Engineer: The target is a putative tail fiber protein from Enterobacteriaceae with a gp53-like C-terminal domain. The sequence may cover just one domain: MMPVSRYLCIFINVGFGERLLEADGYFELPGGLLLQWGHGSIHASSAIIQFKKSFNVTPFIVLPHKITTDGRYVTSSDYTLTSFSLYGWNGNGTVNNIDSYTYFALGM

The binder is a nanobody, numbered sequentially along its chain and starting as: QVQLQESGGGLVQPGGSLRLSCSASGSDIKYYTMGWYRQALGKQRELVANIFRRGNTNYIDSVKGRFTISRDNAKNMVYLQMNSLKPEDTAVYFCNAQYNDDSRPGTAEPYWGQGTQVTVSS

Predicted complex (target, then binder):
């Protein structure tokens, strides 16, 4: 058993992990967290959006946002290690195209 | 909770076909997104296909048109029909189960089978 090495490894390893700092990218944070983000435009009312890097467990949060000046919005569901589903809506809740969107996701 | 067992791997010539089966126990797969992943020697495990609870599917580009994922919830089985096999499809193939519950995202570890070897060799 190496209890001192265990604690020292925790403190030494508080730095940042692998990263891809681009318009669609990711950043491995201390503690095993993984932050990812992306953007796109989809002329359809639903789509499956791929993460740049696979999570090891289903992500904690996927926050999509529709880029718009009107009341339209998007929602997400069906999170997997590699993807999430995205849906487009009018302000009144009827189906519409996704079009321009961004998202970020947090997990491990 | 969910235990997965793959079968149907083997050695096949290029252009041939194989059908992988995944038998699940411990829970009904109807509540899960099911999938097949593969890992070639010296490479990271990669998605091959998912089949969601509603029956819709997702494939990586390199297998579209050649592979078909399906599920039989009554038998608690998932399948991967692999046609027009190529040497680049050589890998260990893993069955995967992910509980999709929008009320508690990120709280369930994915379940994996032990894997079945597929070798495509001339």
């Amino acid at each position: 058993m190496m209890p001192v090495s265990r604690y020292l490894c925790i403190f030494i390893n508080v730095g940042f992990g692998e990263r891809l700092l681009e318009a669609d990218g990711y950043f491995e944070l201390p503690g095993g967290l993984l932050l990812q983000w992306g953007h796109g435009s989809i002329h359809a009312s639903s789509a499956i959006i791929q993460f740049k890097k696979s999570f090891n467990v289903t992500p904690f949060i996927v926050l999509p946002h529709k880029i718009t000046t009107d009341g339209r919005y998007v929602t997400s569901s069906d999170y997997t290690l590699t993807s999430f589903s995205l849906y487009g809506w009018n302000g009144n809740g009827t189906v519409n195209n996704i079009d321009s969107y961004t998202y970020f996701a947090l997990g491990m | 909770q969910v235990q997965l067992q793959e079968s149907g791997g083997g050695l096949v010539q290029p252009g041939g076909s194989l059908r992988l089966s995944c038998s699940a126990s411990g829970s009904d797969i109807k509540y899960y997104t099911m999938g097949w992943y593969r890992q070639a020697l010296g490479k990271q495990r990669e998605l091959v296909a998912n089949i969601f609870r509603r029956g819709n599917t997702n494939y990586i580009d390199s297998v579209k048109g050649r592979f078909t994922i399906s599920r039989d919830n009554a038998k608690n089985m998932v399948y991967l029909q692999m046609n027009s096999l190529k040497p680049e499809d050589t890998a260990v193939y893993f069955c995967n189960a992910q509980y999709n519950d929008d009320s508690r995202p990120g709280t369930a570890e994915p379940y994996w089978g032990q894997g079945t070897q597929v070798t495509v060799s001339s």

Where is the site?

Analyst: It spans target strand residues I48, Q50, F60 and S77, and the loop stretches N56 to P59 and D78 to T82. All structures and binding effects here are computed, not measured.

Engineer: Each step modifies the incumbent, the best design so far. How do P105T and P110Y alter recognition?

Analyst: Predicted recognition worsens. In CDR3, P105 rests against target Y79, and P110 against target V57 and L81. The variant cannot be placed reliably. Losing the prolines may loosen the loop, but neither replacement is isolated.

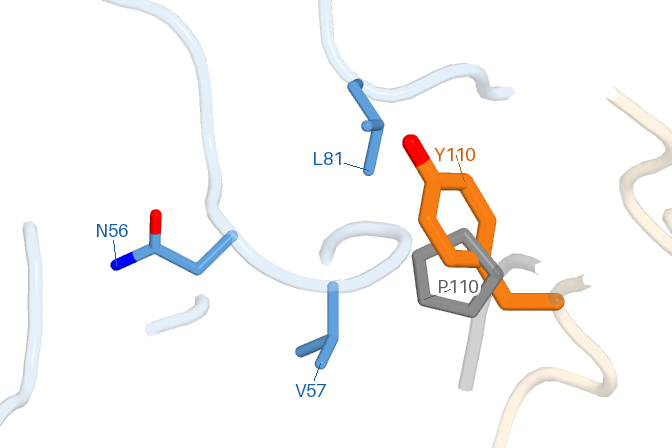
P110Y near target V57 and L81, with the old side chain gray, the new one orange and target residues blue. In every panel, a dashed line is a polar contact in that particular model; the text follows the consensus of the predictions, so the two can differ.

Engineer: Suppose N50Q, N100I and G106I are introduced. What happens to binding?

Analyst: It is expected to weaken. N50 grazes target T80, T82 and S83, N100 lies against target D78, and G106 forms a backbone hydrogen bond with target T58. No dependable pose emerges to show which replacement hurts.

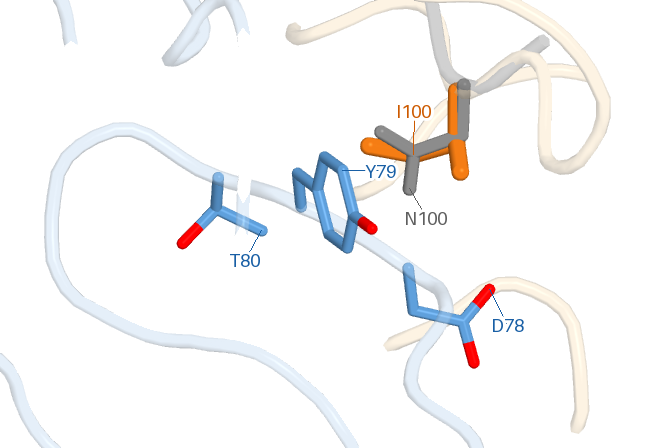
N100I beside target D78, Y79 and T80.

Engineer: For T57I with N100D, which way does binding move?

Analyst: Downward, in the prediction. T57 only brushes target I48, while N100D would put a negative charge beside target D78. Repulsion is plausible, though the variant's placement is uncertain.

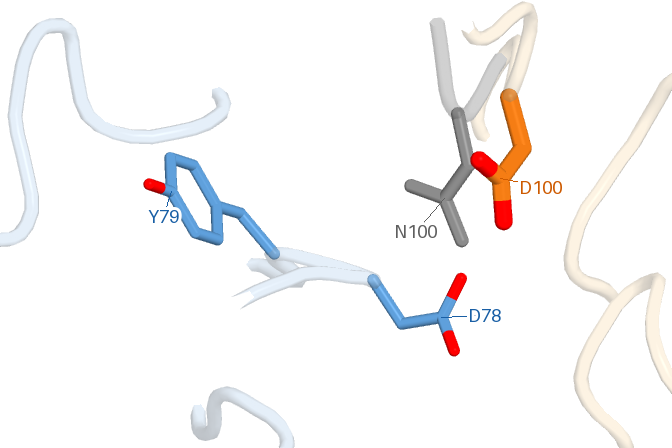
N100D overlaid on the earlier pose, near target D78 and Y79.

Engineer: Would N58D count as affinity-maturing?

Analyst: Yes, predicted affinity rises greatly, and this becomes the incumbent. In CDR2, D58 keeps the asparagine's packing against target I48 and adds a hydrogen bond to target Q50, whose amide can donate to a carboxylate. Elsewhere, binder A108 gains packing against target V57 and backbone hydrogen bonds to target T58, so the benefit may extend across the interface.

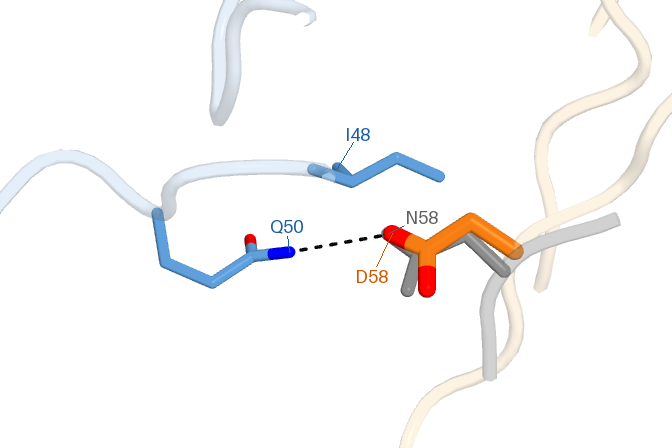
N58D with target I48 and Q50.

Engineer: How do F52W, R104D and E109L affect recognition?

Analyst: Modelled recognition worsens sharply. F52 in CDR2 sits against target I48, D78 and T80, whereas R104 and E109 hardly reach the target. Tryptophan may be too bulky there, but without a credible pose the cause stays open.

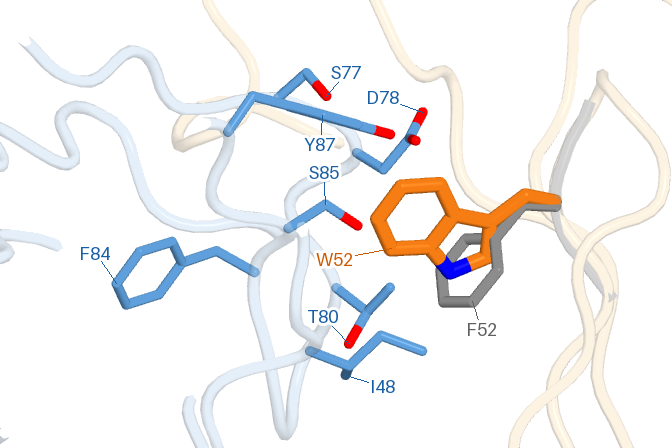
F52W overlaid on the earlier pose, near target I48, D78 and T80.

Engineer: Suppose T33I and A108F go in together.

Analyst: Binding is predicted to improve, and both carry forward. In CDR1, T33 merely grazes target T80, while I33 packs against target D78 and T80. In CDR3, F108 keeps alanine's backbone bonds and its contacts with target V57, T58 and F60, adding target P59. Both larger side chains probably bury more surface.

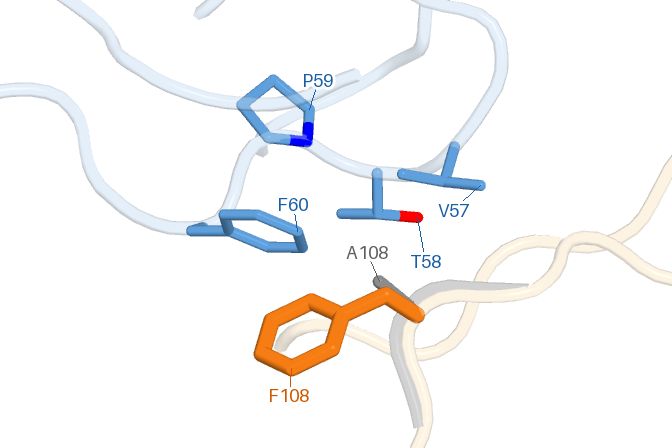
A108F against target V57, T58, P59 and F60.

Engineer: Which direction does binding take with Q98E?

Analyst: Downward, as computed. Like glutamine, E98 hydrogen bonds to target T58 and the backbone of target L81, and packs against target T80 and L81. Binder Y37 loses contact with that leucine, but the contacts at 98 itself don't explain the decline.

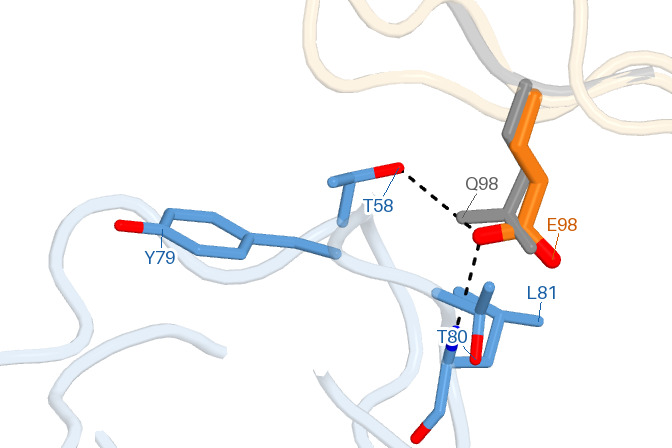
Q98E among target T58, T80 and L81.

Engineer: Does F108Q mature affinity?

Analyst: No, it erodes predicted affinity. Q108 retains the backbone bonds and touches target V57 and F60, but loses packing against target T58 and P59. A polar amide seems less suited than a ring to this largely hydrophobic patch.

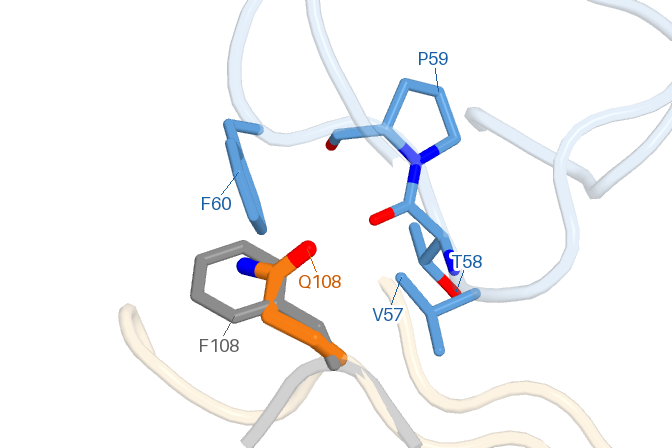
F108Q beside target V57, T58, P59 and F60.

Engineer: How does I33W alter recognition?

Analyst: Predicted recognition becomes far worse. Isoleucine fits against target D78 and T80, while the tryptophan variant has no trustworthy placement. The space probably accommodates modest growth from threonine, but not a double ring.

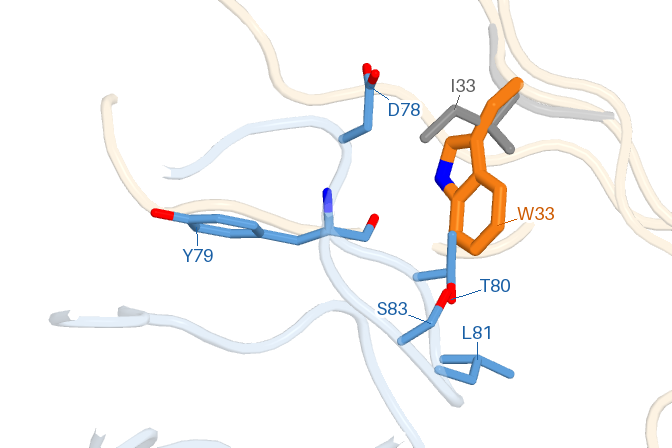
I33W overlaid on the earlier pose, near target D78 and T80.

Engineer: What if N50Y, F52L and R53G are introduced?

Analyst: Binding is expected to weaken greatly. This step enlarges the lightly contacting N50, removes the F52 ring from target I48, D78 and T80, and eliminates R53's salt bridge to target D78. Any of these could matter, and the new geometry is unresolved.

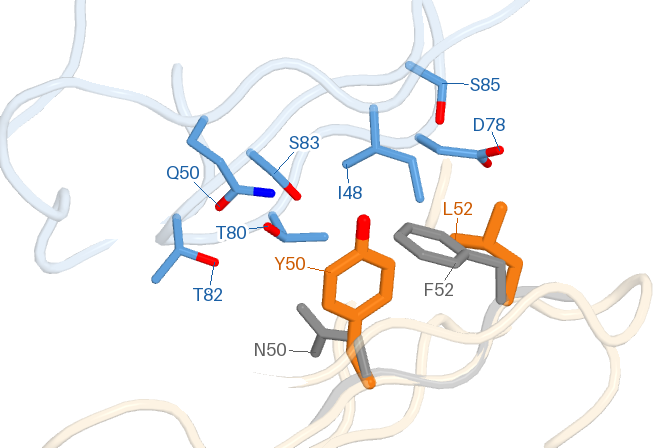
F52L and N50Y overlaid on the earlier pose, near target I48, D78, T80 and T82.

Engineer: For D58L, which way does binding go?

Analyst: Steeply downward, in the model. Leucine packs against target I48 and Q50 but cannot make aspartate's hydrogen bond. CDR3 contacts also rearrange: F108 loses target V57 and a backbone bond to target T58, while D102 approaches the like-charged target D78. New contacts from binder P105 and G106 apparently don't compensate. This supports a role for the bond to target Q50.

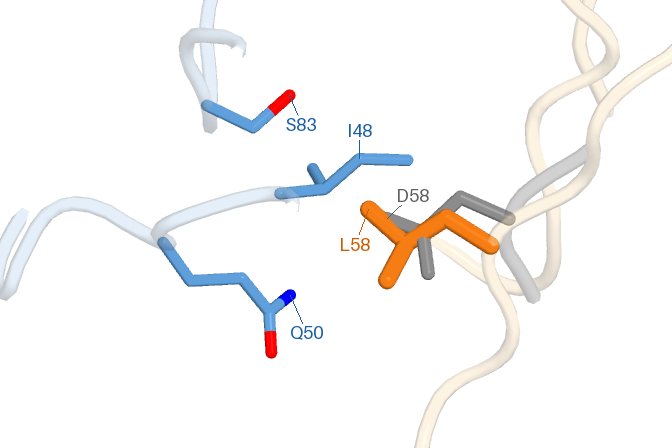
D58L with target I48 and Q50.

Engineer: Would F52L, F108D and E109F be affinity-maturing?

Analyst: No, predicted affinity drops sharply. E109 barely reaches target V57, but both phenylalanines are well packed, and D108 would bring charge to target V57 and F60. Losing those rings is a plausible cause, though no reliable pose confirms it.

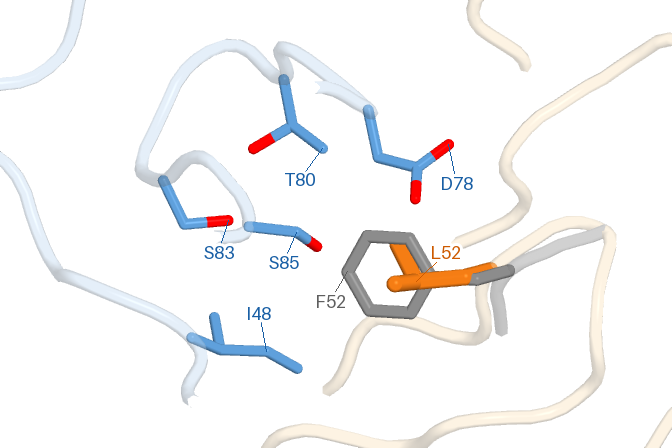
F52L near target I48, D78 and T80.

Engineer: How do N50D and N56F change recognition?

Analyst: Computed recognition is much poorer. Binder N50 skims target T80, T82 and S83, and binder N56 skims target I48. Such slight contacts don't explain the loss, and the variant's position is uncertain.

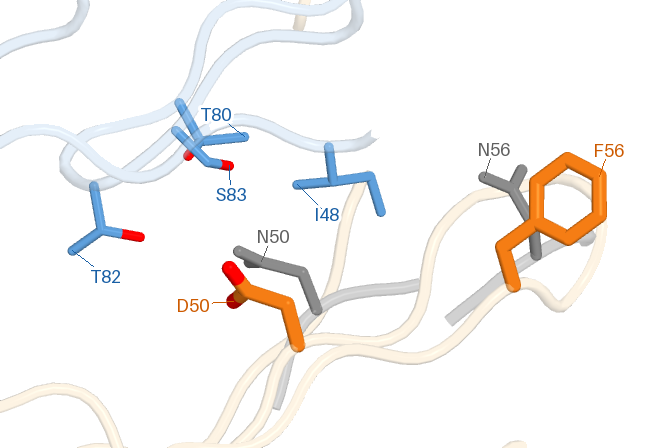
N50D and N56F near target I48, T80, T82 and S83.

Engineer: Suppose the replacements are R54M, Q98V and F108R.

Analyst: Binding is predicted to weaken. M54 loses arginine's hydrogen bond to target Y87, V98 loses glutamine's bonds to target T58 and L81, and R108 keeps only part of the backbone bonding to target T58. Binder N100 gains a bond to target D78 but loses one to target Y79. The thinner polar network may be responsible.

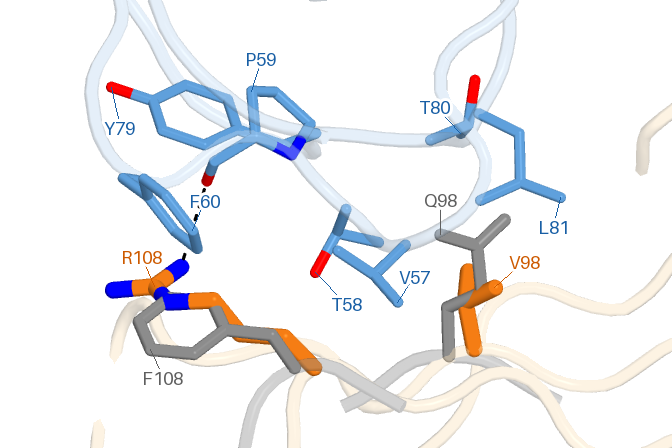
F108R and Q98V with target V57, T58, F60 and L81.

Engineer: Which direction does binding take with R54K, Q98E and D102Y?

Analyst: Upward, by prediction, and all three enter the incumbent. Y102 packs against target Y79, where D102 has no lasting contact. K54 gives up the bond to target Y87, and E98 keeps glutamine's contacts. Binder F52 and F108 lose packing against target T80 and T58, respectively. Since Q98E alone fares worse, the new aromatic contact is an attractive explanation, but it isn't isolated.

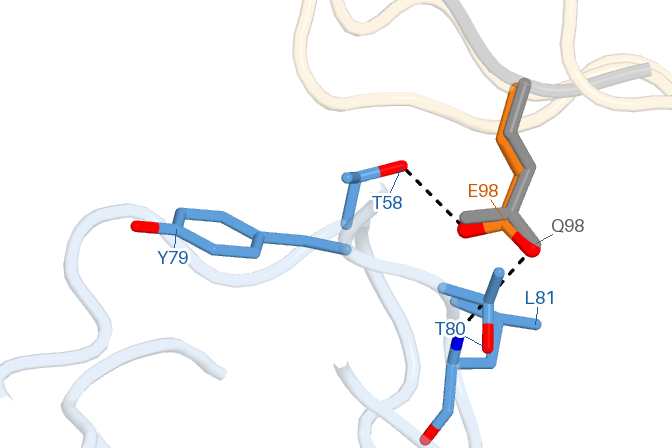
Q98E with target T58, Y79, T80 and L81.

Engineer: Do P105F and F108A mature affinity?

Analyst: No, predicted affinity stays about flat, so the incumbent remains. Neither residue at 105 holds a steady contact. A108 preserves the backbone bonds to target T58 and still touches target V57 and F60, while binder Y102 loses target Y79.

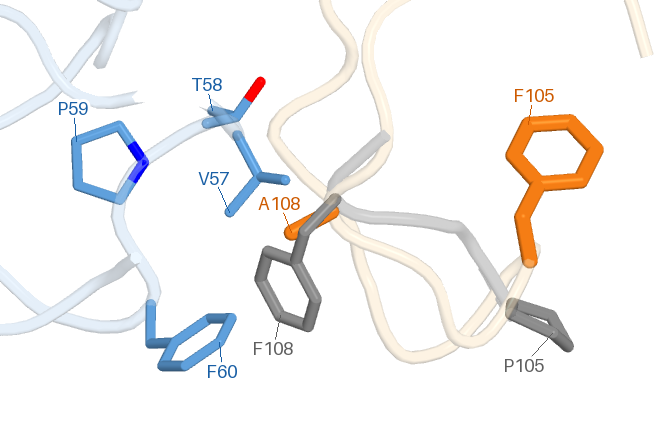
F108A and P105F with target V57, T58, P59 and F60.

Engineer: How does F108A alone alter recognition?

Analyst: Modelled recognition worsens. Alanine has the same partners as phenylalanine, but presumably buries less of target V57 and F60. P105F seems to offset this in the previous step, for reasons the contacts don't reveal.

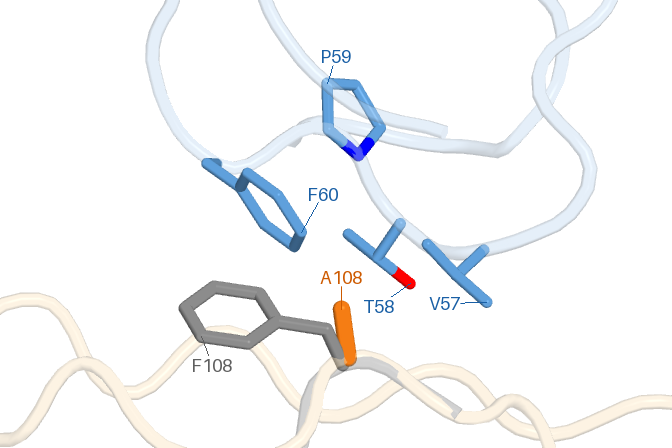
F108A beside target V57, T58, P59 and F60.

Engineer: Suppose N50R is introduced. What happens?

Analyst: Binding is expected to weaken greatly. Where asparagine only brushes the surface, arginine hydrogen bonds to target T80, T82 and S83. But the pose shifts: despite some other new contacts, I33 loses target D78 and T80, and E98 loses its bond to target T58. The long side chain appears to gain bonds at the expense of overall fit.

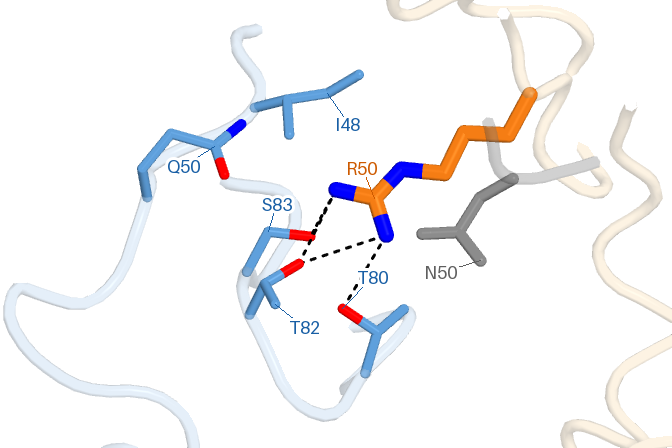
N50R near target T80, T82 and S83.

Engineer: Which design is best overall?

Analyst: The one carrying T33I, R54K, N58D, Q98E, D102Y and A108F. Its interface is confidently modelled, and it is predicted to bind far better than the start: QVQLQESGGGLVQPGGSLRLSCSASGSDIKYYIMGWYRQALGKQRELVANIFRKGNTDYIDSVKGRFTISRDNAKNMVYLQMNSLKPEDTAVYFCNAEYNDYSRPGTFEPYWGQGTQVTVSS

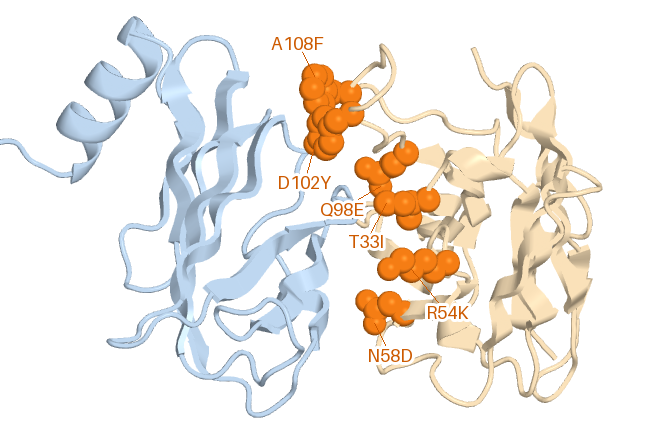
The final complex, with the target pale blue, the binder pale orange and side chains that differ from the start as orange spheres.

Engineer: What does this target want from a binder?

Analyst: The predictions most clearly favor aspartate at binder position 58, bonding to target Q50, and phenylalanine at 108, covering target V57 and F60 while its backbone bonds to target T58. With less direct support, they favor medium-sized hydrophobic I33, aromatic F52, positive R53 and neutral polar N100 around target D78, plus aromatic Y102 on target Y79. A hydrogen-bonding side chain at 98 links target T58 and L81, with binder P110 and W112 also covering that leucine.

They disfavor tryptophan at 33, leucine at 58, and small or polar residues at 108. Every variant altering N50 or F52 also fares worse, though mostly alongside other replacements. Extra hydrogen bonds seem to help only when the rest of the interface stays seated.